# Side-chain changes in a minibinder designed against thioredoxin

An aromatic tryptophan stands immediately before the Cys-Gly-Pro-Cys redox motif of the target, a thioredoxin from a candidate-phylum bacterium. A 75-residue minibinder was modelled against this protein.

Target sequence: MPAVHLDSNNFKASVEDAKGVVFVDFFAVWCGPCQMSAPIVDKMVEDYAGKAAIVKVDVDQAREPAMKYNVMSIPTFIVFKDGQEVDRQIGFPGEDALKAMVDKAIKS

Starting binder: SLERLLRKIRRIFRKYGYDEELLRLLEEYIRRRPDSFIAIALMNAFRRGDERAMRNYIRQMMAYLRRKREEERRR

Structure prediction before any mutation:
């Protein structure tokens, strides 16, 4: 299942006001490396169903969240626990590294 | 300034392509959203003189806009 895209109108409710773990993929449609990570992030939706929310933010459509979290390059992956940033990765580090970020947040 | 950025983009773009429609689409995209991530990223690269970063962003945008144009023509 494709990951849900958030915008400036629902980012706060879906991420900052959410309980539990939310993994956010900040991307843009023109970004080549983002195209490589997209199918992996979409697969993670199923892999983490019931354990963590896996969502995406298009930085050109949802400028405010990207600015608030100082996203300066893409892709950038940020993990939130109970509305607080607990980890981030700049650039696509491979599937295992992304899953490790989420797993660590779930255990914390 | 935005106009100086667009002039630099135009110079770089013409080195790699002669498709004036794509150039116009790119300029329009940036003008419509000067506070977008891509517009700010290009402005920052321009200000620091990082032409390699600018070319990389322009190349990615060009590939994206070309794909969008092809998709629209199939409809």
């Amino acid at each position: 299942m494709p990951a849900v895209h958030l915008d400036s109108n629902n980012f706060k409710a879906s991420v900052e006001d959410a309980k539990g773990v939310v993994f956010v993929d900040f991307f843009a449609v023109w970004c080549g490396p983002c195209q490589m990570s997209a199918p992996i992030v979409d697969k993670m939706v199923e892999d983490y169903a019931g354990k963590a929310a896996i969502v995406k933010v298009d930085v050109d459509q949802a400028r405010e969240p990207a600015m608030k979290y100082n996203v300066m390059s893409i892709p950038t992956f940020i993990v939130f626990k109970d509305g607080q940033e607990v980890d981030r990765q700049i650039g696509f580090p491979g599937e295992d590294a992304l899953k490790a970020m989420v797993d660590k947040a779930i255990k914390s | 300034s935005l106009e100086r950025l667009l002039r630099k983009i135009r110079r770089i773009f013409r080195k790699y392509g002669y498709d004036e429609e794509l150039l116009r689409l790119l300029e329009e995209y940036i003008r419509r959203r000067p506070d977008s991530f891509i517009a700010i990223a290009l402005m920052n690269a321009f200000r620091r003189g990082d032409e390699r970063a600018m070319r990389n962003y322009i190349r990615q945008m060009m590939a994206y806009l070309r794909r969008k144009r092809e998709e629209e023509r199939r409809r």

All structures, and all verdicts on whether binding rose or fell, came from computation rather than measurement. Each step altered the best design so far and was compared with it.

## 1. Phe37Leu, Ile40Phe and Gln60Met

Two changes fell in binder helix 3 and one in helix 4. The starting design had no reliable placement on the target, so the old residues had no assignable contacts. With these changes, the target was predicted to be held more weakly, and they were dropped. The variant also lacked a reliable placement, leaving the decline unexplained.

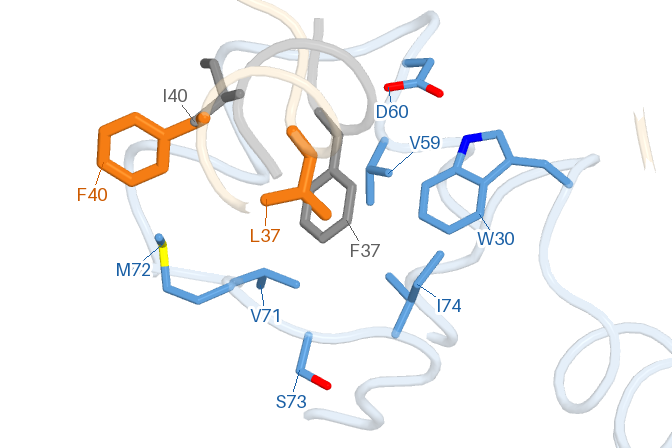
Phe37Leu and Ile40Phe near target Trp30, Val59, Asp60 and Met72, with old side chains gray, new ones orange and target residues blue. Here and below, any dashes link polar atoms that lie close in one sampled model; the description keeps to bonds found in a majority of the models.

## 2. Ser36Arg, Ile38Phe and Tyr64Phe

These changes lay in a loop, helix 3 and helix 4, respectively, again without known contacts. There was reason to expect weaker binding, so the starting design stood. No dependable complex emerged to show why.

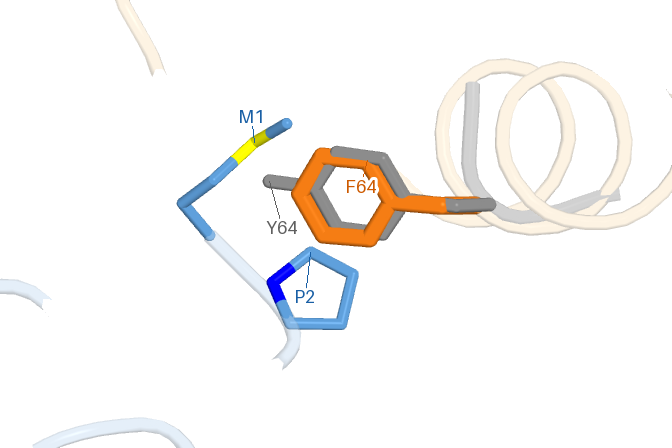
Tyr64Phe near target Met1 and Pro2, with the old binder laid onto the new pose.

## 3. Ile38Val, Ala53Glu and Met62Arg

A helix 3 side chain was shortened and two charges entered helix 4, all at positions with no established partners. Applied to the starting design, the changes favored predicted binding and were kept. A defined interface appeared, with Val38 against target Trp30, while Glu53 and Arg62 made no lasting contact. The smaller valine may have let the indole ring approach, although its contribution was not isolated.

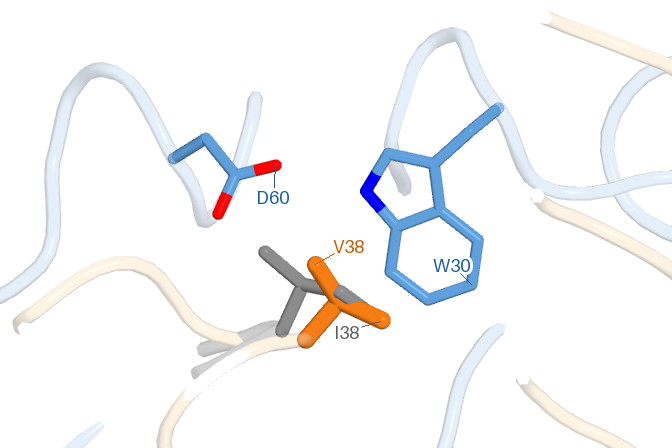
Ile38Val with target Trp30 and Asp60.

## 4. Arg47Glu and Gln60Tyr

Arg47 in helix 3 had no stable partner, whereas Gln60 lay against target Trp30 and hydrogen-bonded to the backbone of target Gly32. The variant was predicted to hold the target more weakly and was set aside. Its placement became uncertain, perhaps because tyrosine was too bulky for that space, though the charge reversal may also have mattered.

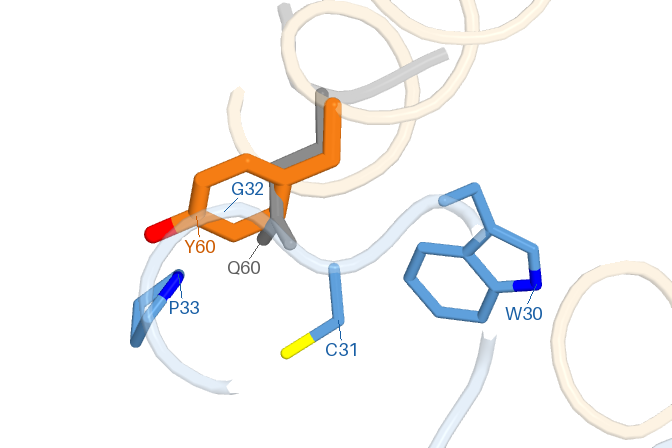
Gln60Tyr with target Trp30, Cys31, Gly32 and Pro33.

## 5. Gln60Tyr and Met61Phe

Tyrosine at 60 was now paired with phenylalanine at 61. Both old helix 4 residues touched target Trp30, and Gln60 also bonded to target Gly32. Much weaker binding was expected, and the pair was rejected. No credible pose remained, suggesting that two rigid rings fitted the tryptophan less well than two flexible chains.

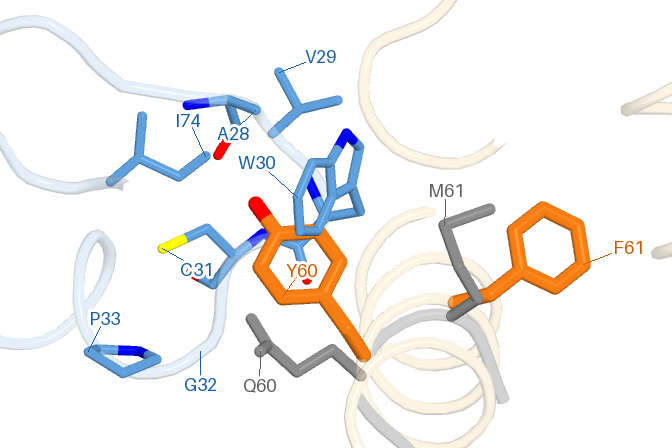
Gln60Tyr and Met61Phe near target Val29, Trp30 and Gly32, with the variant laid onto the earlier pose.

## 6. Asp35Phe, Ile40Val and Tyr64Leu

The binder's loop residue Asp35 formed a salt bridge with target Arg63, which Ile40 grazed, and Tyr64 covered target Val29 and Trp30. The changes strongly disfavored modelled binding and were discarded. The binder had no clear position afterward. Removing both a charge pair and an aromatic surface plausibly contributed.

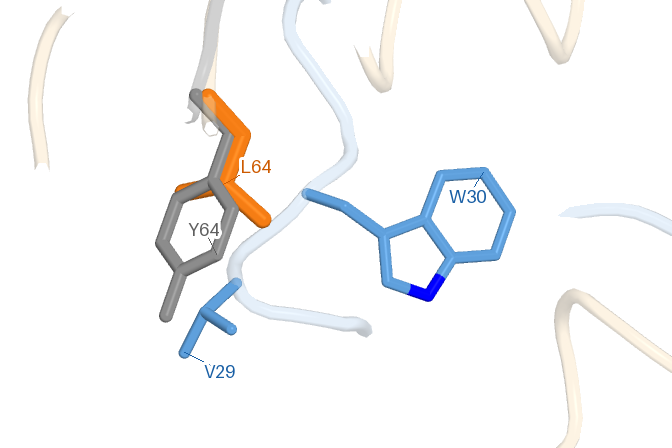
Tyr64Leu with target Val29 and Trp30.

## 7. Phe37Met, Met61Gln and Tyr64Phe

Phe37 contacted target Trp30, Val59, Met72, Ser73 and Ile74, and made a backbone hydrogen bond to target Asp60. Met61 and Tyr64 also met the tryptophan, Tyr64 reaching target Val29 as well. A far weaker hold was predicted, so the step 3 design stayed. The pose became unreliable, possibly because a broad ring and a nonpolar chain were removed together from around the indole.

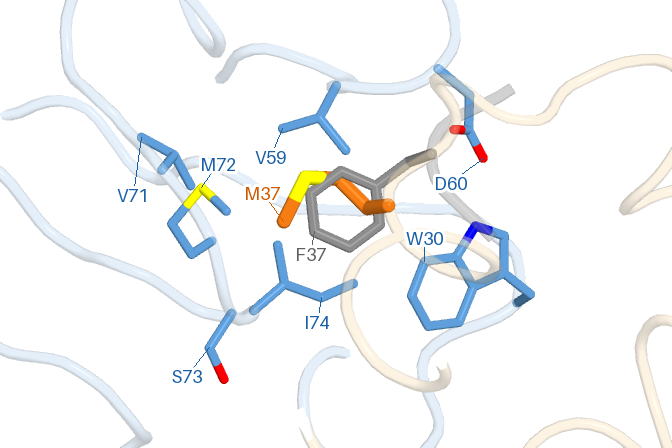
Phe37Met with target Trp30, Val59, Met72, Ser73 and Ile74.

## 8. Glu20Pro, Gln60Asn and Arg69Leu

Glu20 in helix 2 and Arg69 in helix 4 had no regular target contact, while Gln60 engaged target Trp30 and Gly32. There was reason to expect much stronger binding, and all three changes were carried forward.

Asn60 still touched the tryptophan but lacked the glycine hydrogen bond, and Pro20 and Leu69 stayed off the interface. The pose shifted: binder Ile40 and Asn44 reached target Met72, and Glu53 hydrogen-bonded to target Ser73. Binder Phe37 lost its links to target Asp60 and Ser73, and Tyr64 left target Val29. The shorter amide may have allowed this reseating, but the other changes could have contributed.

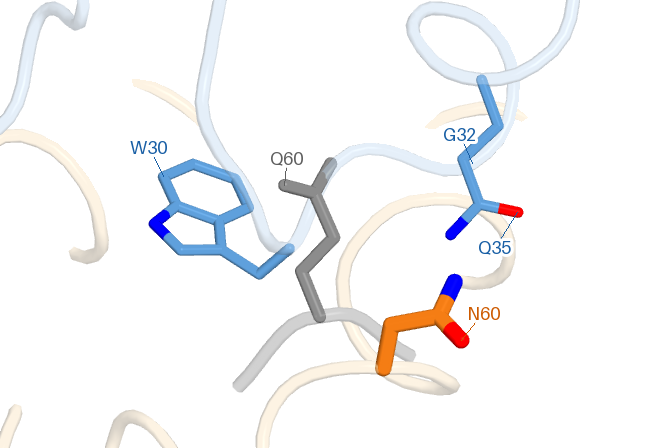
Gln60Asn near target Trp30, Gly32 and Gln35, with the old binder laid onto the new pose.

## 9. Leu2Glu and Ala63Pro

Neither Leu2 in helix 1 nor Ala63 in helix 4 consistently touched the target. Applied to the best design so far, the pair favored predicted binding and was retained. The new residues made no lasting contacts either, so the interface did not explain the gain, which was notable because proline usually disrupts helices.

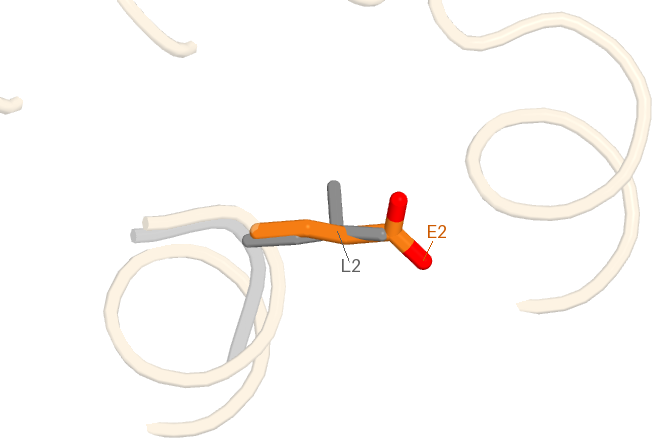
Leu2Glu, with no target residue close enough to be drawn.

## 10. Ala41Asn and Met61Ile

Ala41 in helix 3 only brushed target Trp30 and Met72, and Met61 rested on the same tryptophan. The target was predicted to be held much more weakly, and the changes were dropped. No trustworthy pose was found. Asparagine may have been too polar for this patch, and branched isoleucine may have lacked methionine's reach.

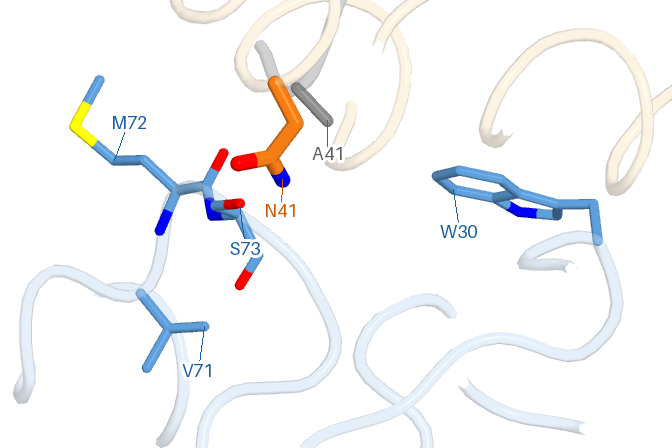
Ala41Asn near target Trp30 and Met72, with the variant laid onto the earlier pose.

## 11. Ala41Leu and Asn56Asp

Ala41, still in marginal contact with target Trp30 and Met72, was enlarged. Asn56 in helix 4 lay against target Pro33 and shared a main-chain hydrogen bond with target Gly32. Stronger binding was expected, and both changes were adopted.

Leu41 packed against target Trp30, Met72 and Ile74, probably filling a hydrophobic space that alanine had left open. Asp56 kept the contacts of asparagine, and its share of the gain was unknown. Binder Phe37 moved from target Trp30, Val71 and Met72 to target Arg63, Ala66 and Met67.

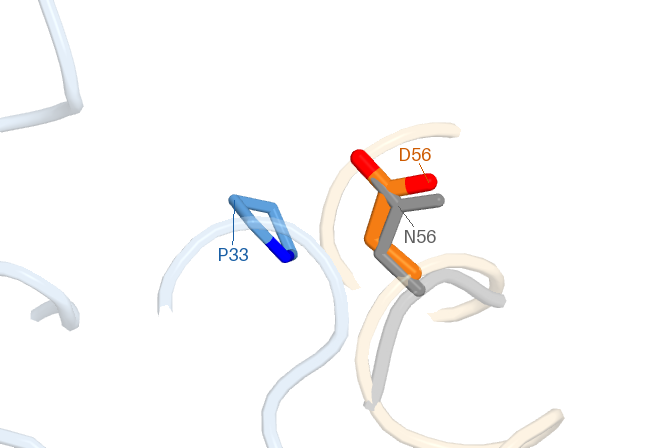
Asn56Asp with target Pro33.

## 12. Leu41Gln and Arg48Gln

In helix 3, Leu41 bridged target Trp30, Met72 and Ile74, while Arg48 skimmed target Met72 and Ser73. The changes heavily disfavored computed binding and were not kept. The complex became ill-defined, most plausibly because a polar amide now faced three hydrophobic side chains.

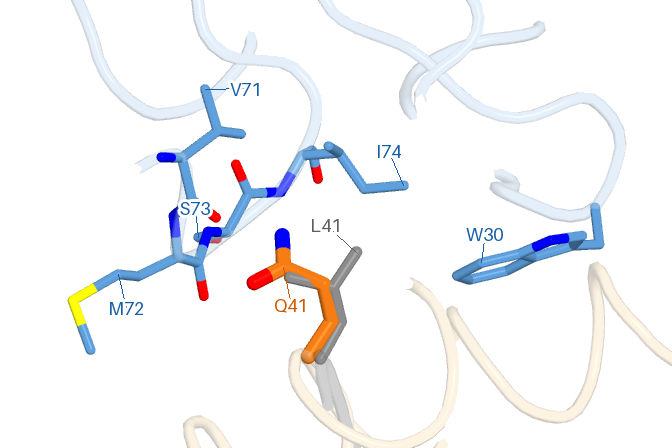
Leu41Gln near target Trp30, Met72 and Ile74, with the variant laid onto the earlier pose.

## 13. Asp56Lys and Asn60Asp

Asp56 sat against target Gly32 and Pro33, and Asn60 against target Trp30. The prediction was a much looser hold, and the pair was rejected. No firm placement survived. Lysine may have suited the close backbone approach poorly, or a charge beside the indole may have been costly to shield from water.

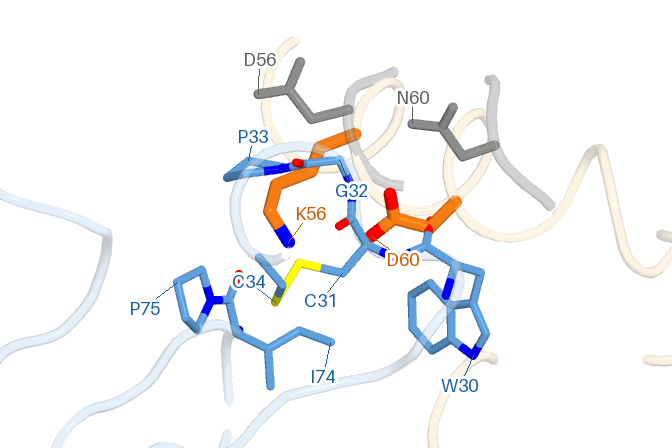
Asn60Asp and Asp56Lys near target Trp30, Gly32 and Pro33, with the variant laid onto the earlier pose.

## 14. Asp35His, Leu41Phe and Met61Leu

Asp35 now made a backbone hydrogen bond with target Arg63. Leu41 occupied the target's Trp30, Met72 and Ile74 patch, and Met61 also touched that tryptophan. There was reason to expect far weaker binding, so the changes were discarded. The pose was uncertain even though positions 41 and 61 stayed nonpolar, hinting that shape mattered, although losing the acid near the arginine was another possible cause.

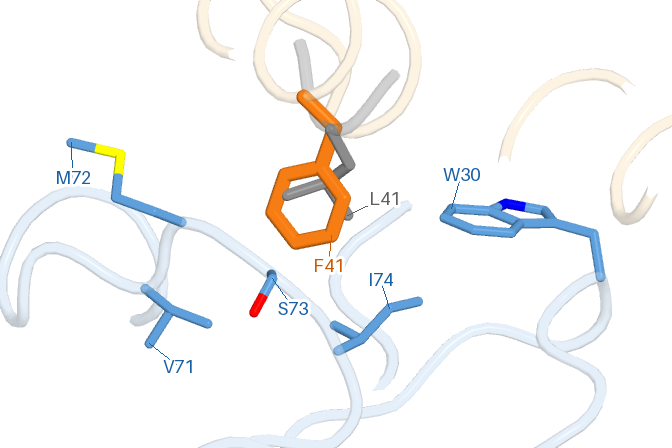
Leu41Phe with target Trp30, Met72 and Ile74.

## 15. Leu41Lys and Glu53Arg

Positive charges replaced Leu41, on the target's hydrophobic patch, and Glu53, which hydrogen-bonded to target Ser73. Together they strongly disfavored predicted binding and were dropped. The variant had no dependable pose. Lysine would probably have buried a charge, and arginine could not accept a hydrogen bond as glutamate did.

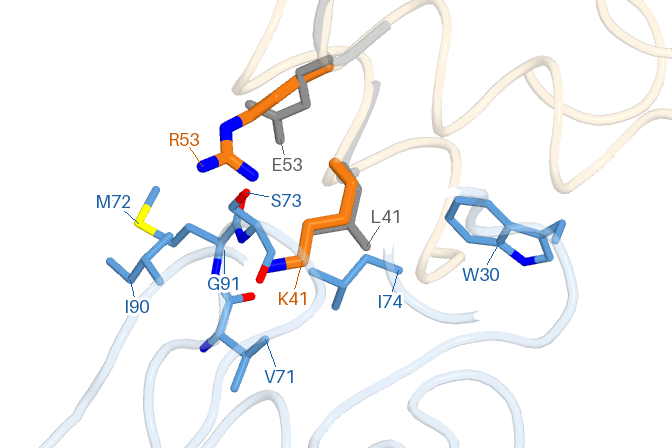
Leu41Lys and Glu53Arg near target Trp30, Met72, Ser73 and Ile74, with the variant laid onto the earlier pose.

## 16. Val38Ile and Asp56Asn

Both changes restored starting residues. Val38 touched target Trp30, and Asp56 met target Gly32 and Pro33. The target was predicted to be held far more weakly, and neither reversal was kept. Both new residues preserved those contacts, while binder Tyr64 stopped packing against target Asp60. The contacts explained little of so large a decline, though it agreed with steps 3 and 11, where valine and aspartate had accompanied gains.

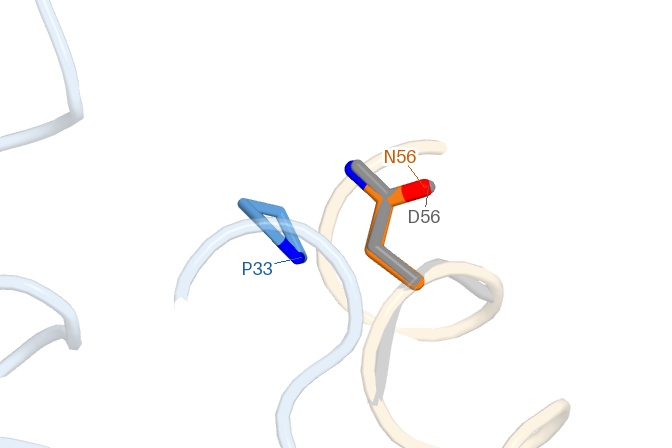
Asp56Asn with target Pro33.

## 17. Asp35Ile and Leu41Ala

Asp35 had its backbone hydrogen bond with target Arg63, and Leu41 contacted target Trp30, Met72 and Ile74. Much weaker binding was expected, and the pair was set aside. No reliable complex formed. Alanine presumably reopened the hydrophobic space, but earlier designs had docked with it, so the loop change may have shared responsibility.

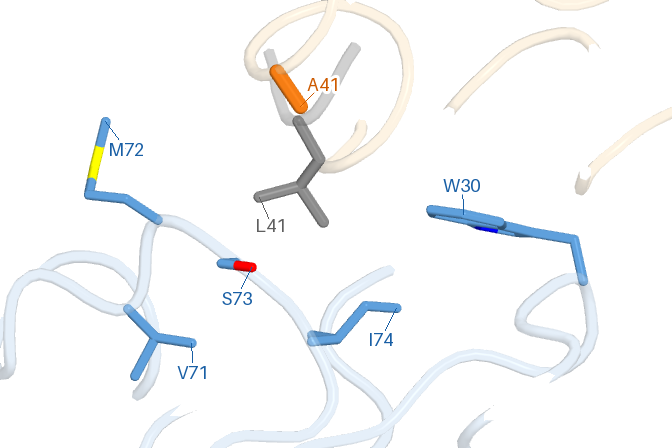
Leu41Ala with target Trp30, Met72 and Ile74.

## 18. Ile40Gln, Asn44Leu and Met61Leu

Ile40 lightly touched target Arg63, Asn44 in helix 3 packed on target Met72 and hydrogen-bonded to its backbone, and Met61 met target Trp30. The changes strongly disfavored modelled binding and were rejected. The placement was again doubtful. Leucine could not reproduce the amide's hydrogen bond, and it may have fitted position 61 poorly.

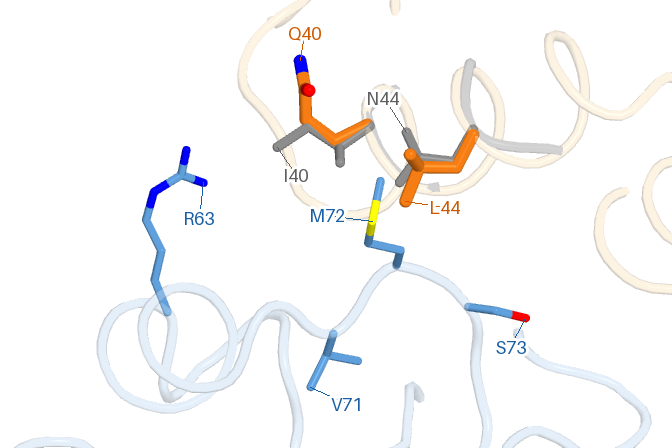
Asn44Leu and Ile40Gln near target Arg63 and Met72, with the variant laid onto the earlier pose.

## What the predictions favored against this target

The best design overall came from step 11 and included the changes of steps 3, 8 and 9. It had a confidently modelled interface and far better predicted binding than the start.

Final binder: SEERLLRKIRRIFRKYGYDPELLRLLEEYIRRRPDSFVAILLMNAFRRGDEREMRDYIRNMRPYLRRKLEEERRR

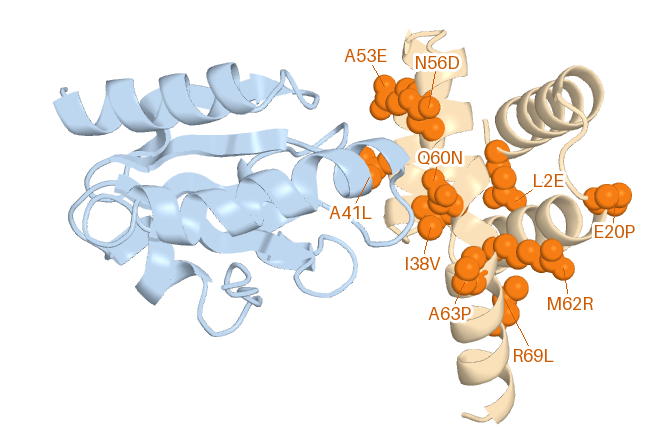
The final complex, with the target pale blue, the binder pale orange and side chains that differ from the start as orange spheres.

The predictions favored surrounding target Trp30 with binder helices 3 and 4: small Val38, medium nonpolar Leu41, short neutral Asn60, flexible Met61 and aromatic Tyr57 and Tyr64. Leu41 extended this packing to target Met72 and Ile74, while binder Phe37 covered target Val59, Arg63, Ala66 and Met67.

Polar contacts bordered this core. Binder Asn44 bonded to the backbone of target Met72, Glu53 and Tyr57 to target Ser73, Tyr57 also to the backbone of target Ile74, and Tyr64 to target Asp60. Aspartates were favored at binder position 35, beside target Arg63, and at 56, against target Gly32 and Pro33.

The predictions argued against polar, charged or aromatic residues at 41, bulk or negative charge at 60, larger residues at 38, and replacing Asp35, Phe37, Met61 or Tyr64. Because changes always came in groups, these preferences remained inferences, best supported at the repeatedly varied positions 41, 60 and 61.